# Fitting a nanobody to Bgt-20383

How can a nanobody's loops satisfy a surface where greasy side chains, charged groups and exposed backbone lie side by side? That is the problem posed by this site on Bgt-20383, a protein from the powdery mildew fungus Blumeria graminis.

Target sequence: MKIGLSSLTILSSLFLPALGLVGYYCGSDTITSDMTDNAIGESMRVAREKPDGYLQNLPINAQIEFQIQFNSRQEPGNTFWVTHNKRGDLRSVYYISQGHKSDCPNKSLEIYSQGSFFE

Starting nanobody: QVQLQESGGGLVQAGGSLRLSCAASGNTDSINTMGWYRQAPGKEREFVAGITWSGSTNYADSVKGRFTISRDNAKNTVYLQMNSLKPEDTAVYYCAVNKNIGVLGPGLYDYWGQGTQVTVSS

Structure prediction before any mutation:
């Protein structure tokens, strides 16, 4: 279903799940749970590929940060980031604008998975 | 392959200051965390300070308030400003970097420099 107004109503009649989507508000941009999951997945892949048990040997409370692959059209130059633990559990989402770091508050998204808000 | 070259070490009296630099060269794409470790004779290497690409910093408790880490991403260079130096700060200081991921605080790093000696006399 496309992103149009009320087109999400049609999706509900198709029994699409409305659960599990989380959006993070990073200024004028929204970072979805799919985007954070993808970033953490890539971060964990990189950590696991390092030699000599790198990931296993990190301290138990280690935090890892990794850039989310997303380019804001509204705020060019902003970068978007996750932090996660050594098991891949998300800890925070934040963005950097003009060198200034800001947390991204989360909100549950009712019905989204795709389309025009991914870039 | 990343090569790291430290500079700025030397002999200084207690209470003095030094500024260490570490320039990364070679395949520097995707460098993220840059940091400093130190090792005194007969002791294990210990974390001093780190800074991620995003600018997040972390310091060992023993240097908080005296040392400041900074970086110039265009030059792939990390700096350690060391003020109010004490004889206990005497060590070989090593630069280290991780590619692709940023590690906040102590950890294992992908590449290491050869070290620069800092000696603080009383």
């Amino acid at each position: 279903m496309k992103i149009g107004l009320s087109s999400l109503t049609i999706l509900s009649s198709l029994f699409l799940p409305a659960l599990g989507l989380v959006g993070y508000y990073c200024g004028s941009d929204t970072i979805t749970s799919d985007m954070t999951d993808n970033a953490i997945g890539e971060s964990m892949r990189v950590a696991r590929e390092k030699p000599d048990g790198y990931l296993q040997n990190l301290p138990i409370n280690a935090q890892i940060e990794f850039q989310i692959q997303f380019n804001s059209r509204q705020e060019p130059g902003n970068t978007f980031w996750v932090t996660h633990n050594k098991r891949g559990d998300l800890r925070s989402v934040y963005y950097i604008s003009q060198g200034h770091k800001s947390d991204c508050p989360n909100k549950s998204l009712e019905i989204y998975s795709q389309g025009s808000f991914f870039e | 392959q990343v090569q790291l070259q430290e500079s700025g070490g030397g002999l200084v009296q207690a209470g003095g200051s030094l500024r260490l630099s570490c320039a990364a060269s070679g395949n520097t794409d995707s460098i993220n965390t840059m940091g400093w470790y130190r090792q005194a004779p007969g002791k294990e290497r210990e974390f001093v300070a780190g800074i991620t690409w995003s600018g997040s910093t972390n310091y060992a408790d023993s240097v908080k308030g005296r040392f400041t880490i900074s970086r110039d991403n265009a030059k792939n260079t990390v700096y350690l400003q060391m003020n109010s130096l004490k004889p206990e700060d005497t060590a070989v200081y090593y630069c280290a970097v991780n590619k692709n991921i940023g590690v906040l605080g102590p950890g294992l790093y992908d590449y290491w420099g050869q070290g620069t000696q800092v000696t603080v006399s009383s």

Every structure and binding outcome here comes from computation, not measurement. Numbering is sequential along each chain, with no antibody scheme. Each round makes substitutions in the binder and compares the result with the baseline, the best design so far.

## CDR3 along the target strand

Q: Do S54H in CDR2 and L104R and Y109F in CDR3 make the predicted association less stable?

A: Yes, far less stable. Binder S54 originally hydrogen-bonds to target E65 and Y94, binder L104 pairs backbones with target Q63, and binder Y109 grazes target Y54. The variant cannot be placed reliably, so no single substitution takes the blame.

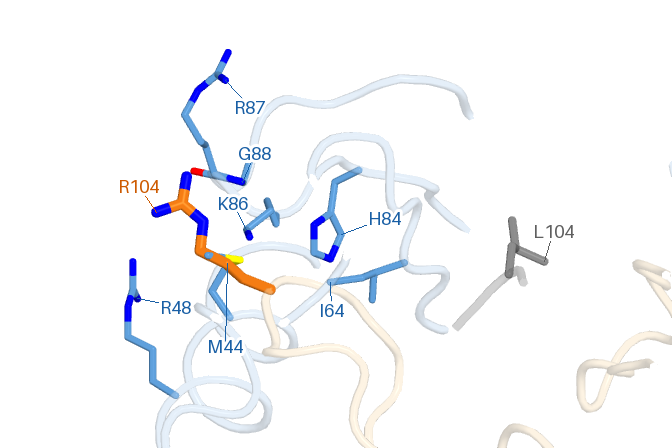
L104R is overlaid on the baseline pose near target M44, I64 and H84, with the old side chain gray, the new one orange and target residues blue. Throughout, dashed lines are the polar contacts of just the one model drawn; the text counts only contacts that most of the models share.

Q: What is the predicted effect of G102L with L104N on binding?

A: Negative, and strongly so. Binder G102 and L104 form backbone hydrogen bonds with target strand residues E65 and Q63, whereas the variant finds no convincing fit. A side chain at binder position 102 may crowd this pairing, though that change is not isolated.

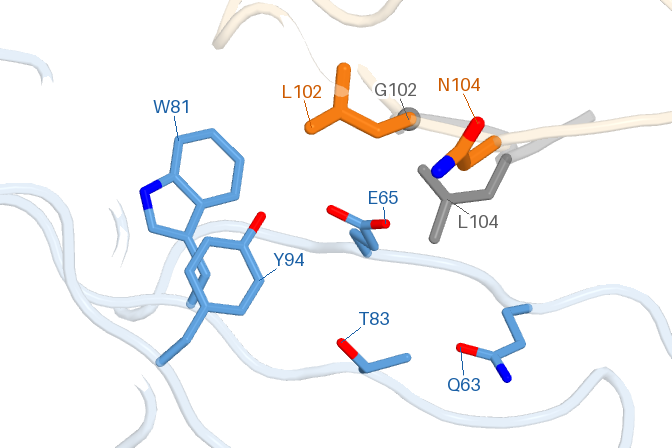
G102L and L104N appear beside target Q63, E65 and W81.

Q: Is it true that L104A would leave predicted binding unaffected?

A: No, predicted binding rises, and L104A enters the baseline. Alanine gives up leucine's backbone bond and packing with target Q63, and a few contacts elsewhere fade, while binder V103 now rests against target I64. The loop may settle differently, but the contacts do not clearly explain the gain.

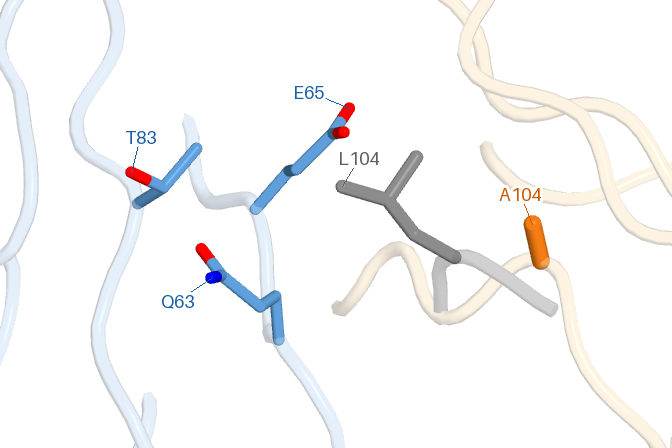
L104A is shown with target Q63, E65 and T83.

## The pocket between helix and strand

Q: I101L with A104Q: good idea or bad idea for binding?

A: Bad idea; predicted binding drops, and the baseline stays. Binder I101 nestles among target S43, V46, A47, I64 and F66. Leucine keeps these and adds target K50 and Y54, while glutamine restores backbone pairing with target Q63. Extra contacts evidently do not guarantee a better design.

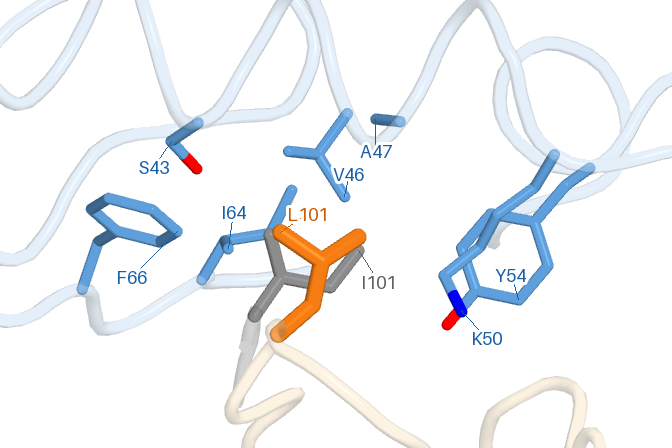
I101L sits among target V46, A47, Y54, I64 and F66.

Q: Do T52Q, N98S and I101F make the modelled association less stable?

A: Yes, much less stable. In the baseline, binder T52 hydrogen-bonds to target E65, binder N98 brushes target K50, and binder I101 occupies the pocket. No dependable arrangement emerges for the variant. Phenylalanine may be too bulky, but either companion substitution could be responsible.

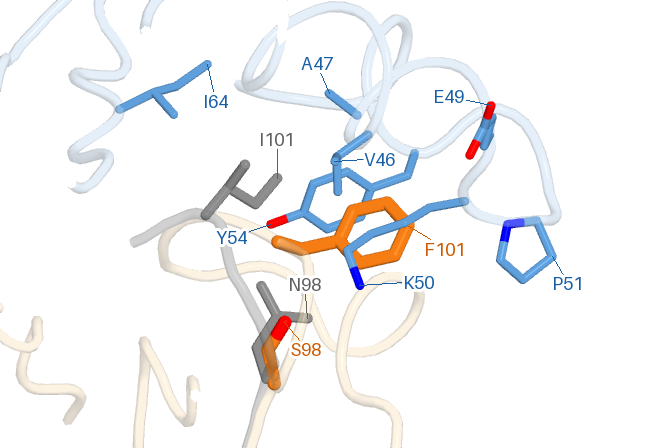
I101F and N98S are overlaid on the baseline pose near target V46, K50 and Y54.

Q: How is I101L alone expected to affect binding?

A: Positively, and it joins the baseline. Leucine retains most of isoleucine's pocket contacts, trading target I64 for K50. It is similarly greasy but branches farther from the backbone, which may fit better here. The comparison also points to A104Q as the liability when the two were paired.

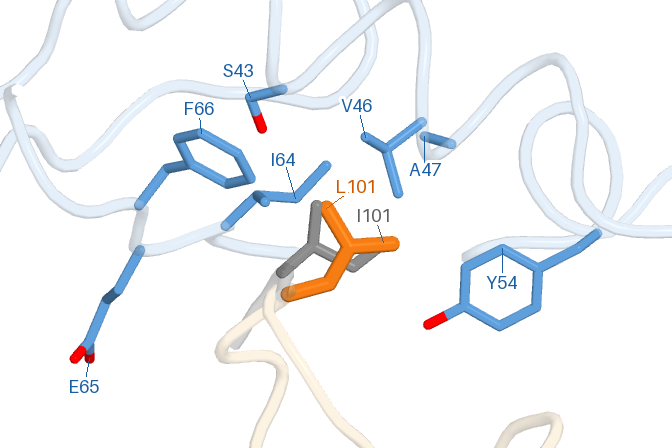
I101L is shown with target S43, V46, A47 and F66.

Q: Would N32D in CDR1, together with L101R, leave predicted binding unaffected?

A: No, predicted binding falls steeply. Binder N32 only skims target E65 and W81, whereas binder L101 lies in the largely nonpolar pocket. The variant has no trustworthy placement. Burying a long, charged arginine is the likelier problem, although the pair is not separated.

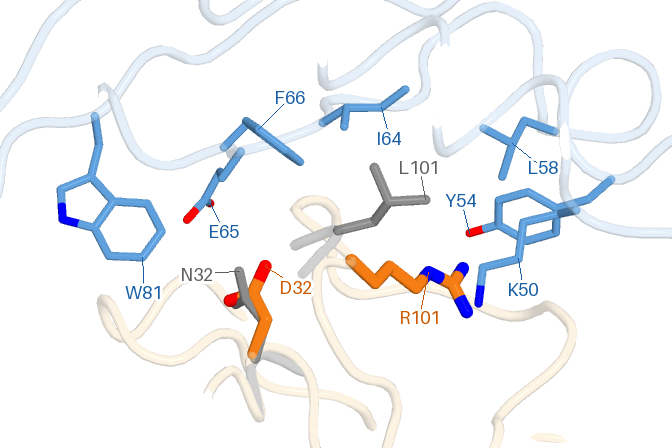
L101R and N32D are overlaid on the baseline pose near target Y54, I64, E65 and W81.

Q: How about L101G: good or bad for binding?

A: Bad; predicted affinity drops sharply. Glycine removes the side chain that touches target S43, V46, A47, K50 and F66, and no well-defined complex remains. An empty pocket and a floppier loop are both plausible causes.

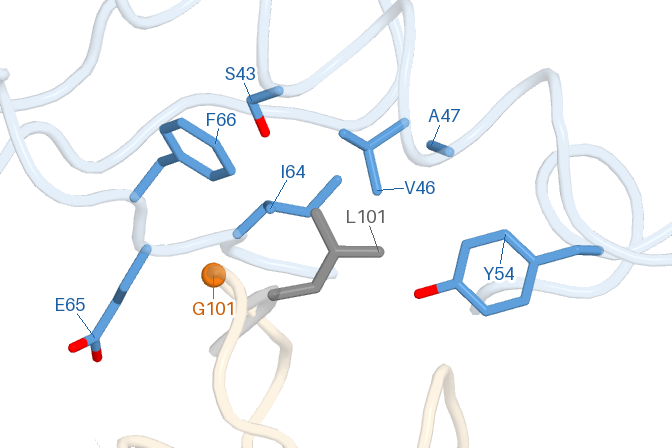
L101G appears with target V46, A47 and F66.

## Where CDR2 and CDR3 share the surface

Q: Do W53M, L101T and A104Q make the computed association less stable?

A: No, it is predicted to be more stable, and all three carry forward. Binder residue 53 exchanges packing against target W81 for a backbone hydrogen bond to E65, and neighbouring binder S54 now leans on target W81 and I96. The smaller threonine shifts the pocket contacts to target Y54 and I64. Glutamine, unlike alanine, pairs with the backbone of target Q63 and hydrogen-bonds to E65. No substitution earns sole credit, but glutamine's value may depend on its neighbours.

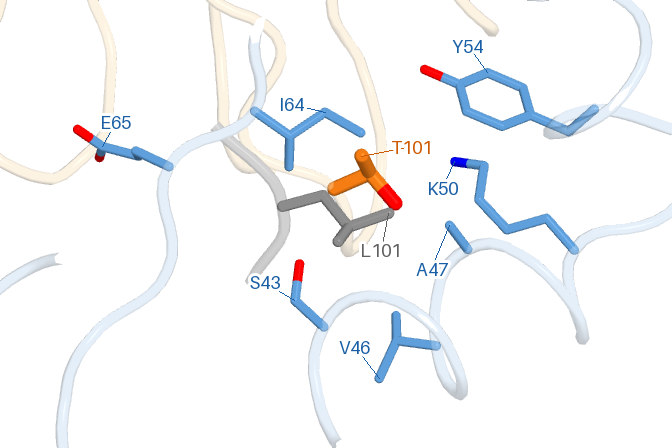
L101T is shown among target V46, Y54 and I64.

Q: What is the predicted effect of N98K on binding?

A: Negative, by a wide margin. Binder N98 hydrogen-bonds to target K50 and Y54 and lies against that tyrosine. With lysine, the binder's placement becomes uncertain. The longer side chain probably loses those bonds and brings a repelling positive charge toward target K50.

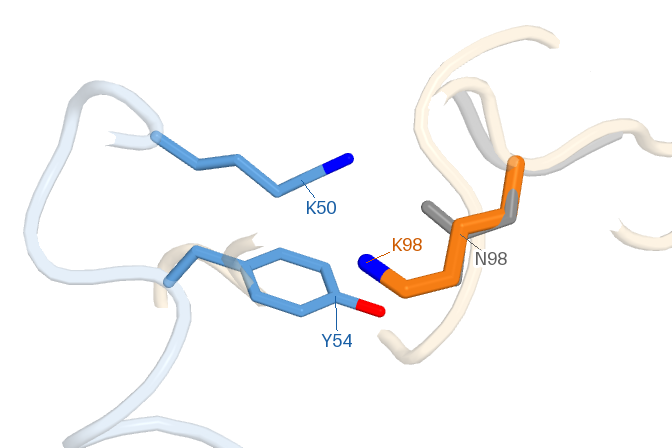
N98K is overlaid on the baseline pose beside target K50 and Y54.

Q: Is it true that T52N, M53F and G102A would leave modelled binding unaffected?

A: No, modelled binding drops greatly. All three original binder residues hydrogen-bond to target E65, with M53 and G102 using their backbones. The variant yields no reliable complex. Added bulk may disturb this close network, though the individual effects are unknown.

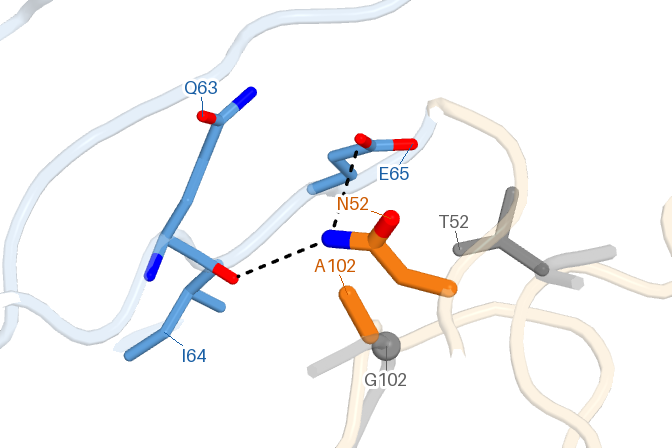
G102A and T52N appear along target Q63, I64 and E65.

Q: And T101E: good idea or bad idea for binding?

A: Bad idea; expected binding is far weaker. Binder T101 rests against target Y54 and I64, while the glutamate variant has no credible fit. The pocket seems to accept threonine's small, partly polar side chain, but stripping water from a carboxylate probably costs too much.

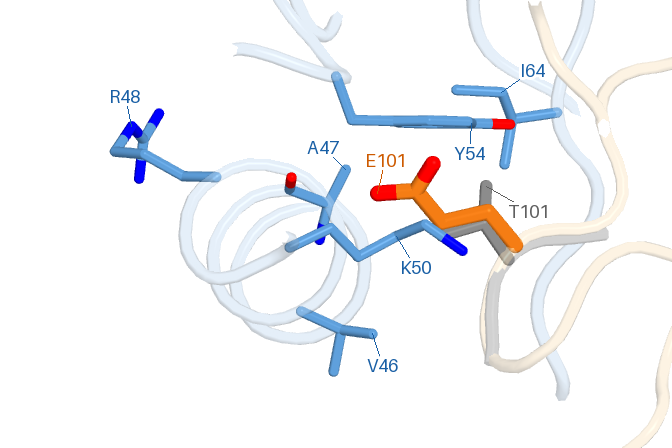
T101E is overlaid on the baseline pose near target A47, K50, Y54 and I64.

Q: Does Q104L make the predicted association less stable?

A: No, predicted stability is about the same, and the baseline keeps glutamine. Leucine preserves backbone pairing with target Q63 and replaces the hydrogen bond to target E65 with packing against I64, E65 and T83. Some CDR2 hydrogen bonds also rearrange. The gains and losses appear to cancel.

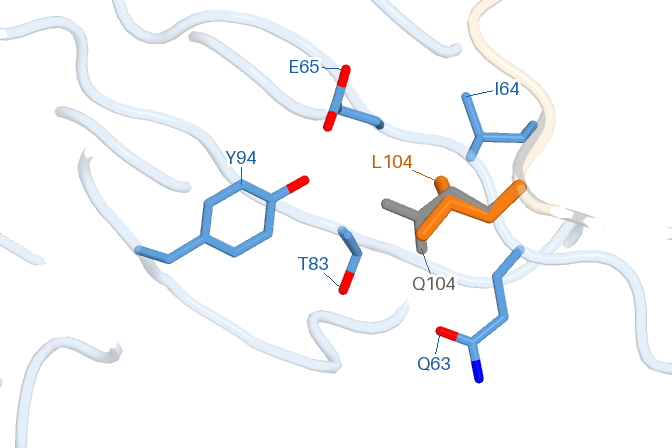
Q104L is shown with target Q63, I64, E65 and T83.

## The rim of the interface

Q: What do S56T and N100D do to predicted binding?

A: Help, and both enter the baseline. Binder residue 56 still only grazes target E65, Y94 and K101, and binder residue 100 still touches target V46. Binder S54 loses its hydrogen bond to target Y94. These contacts leave the gain unexplained, though aspartate might complement the positive charge of target K50.

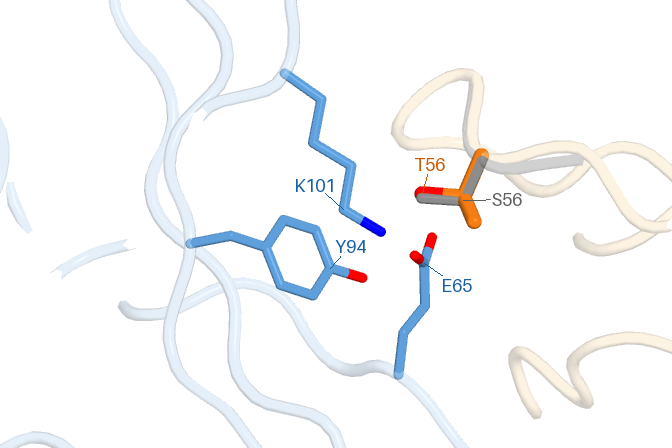
S56T appears near target E65, Y94 and K101.

Q: Would S54E, T56I and L108I leave computed binding unaffected?

A: No, computed binding weakens severely. Binder S54 hydrogen-bonds to target E65 and fits against W81 and I96, while binder L108 lies on target Y54 and N57. The variant cannot be positioned with confidence. Repulsion between the new glutamate and target E65 is a reasonable but unproven explanation.

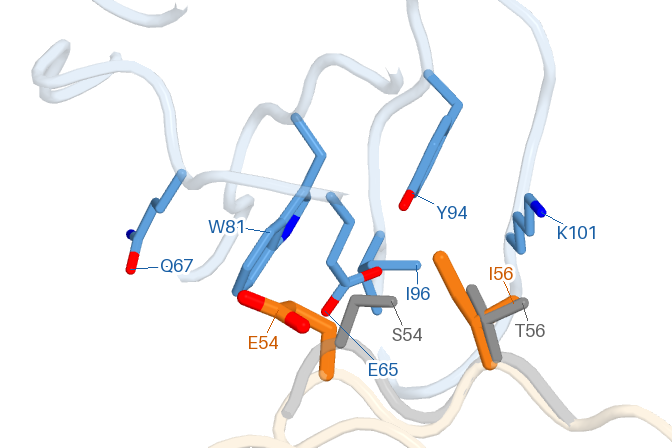
S54E and T56I are overlaid on the baseline pose near target E65, W81, Y94 and I96.

## What this target wants

The best design carries W53M, S56T, N100D, I101T and L104Q relative to the start, and is predicted to bind far better.

Its sequence: QVQLQESGGGLVQAGGSLRLSCAASGNTDSINTMGWYRQAPGKEREFVAGITMSGTTNYADSVKGRFTISRDNAKNTVYLQMNSLKPEDTAVYYCAVNKDTGVQGPGLYDYWGQGTQVTVSS

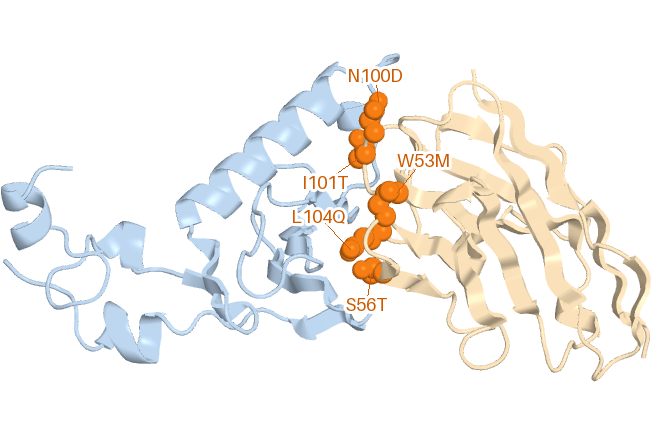
The whole complex shows the target in pale blue and the binder in pale orange, with side chains that differ from the start as orange spheres.

The predictions favor a CDR3 whose backbone pairs with target E65 and Q63 through binder positions 102 and 104. Glycine is the safest choice at 102, although its replacements occur only alongside other substitutions. Position 104 depends on context: alanine beats leucine in the starting design, while glutamine and leucine later perform alike.

Binder position 101 does best with a modest, uncharged side chain offering some nonpolar surface, such as leucine or threonine. Binder N98 and L108 hold target Y54, and binder D110 forms a salt bridge with target K50. In CDR2, the small hydroxyl-bearing T52 and S54 supply hydrogen bonds to target E65.

The predictions argue most directly against glycine or glutamate at binder position 101 and lysine at 98. Less certainly, because the evidence comes from combined substitutions, they discourage arginine or phenylalanine at 101 and larger side chains at binder positions 52, 54 and 102.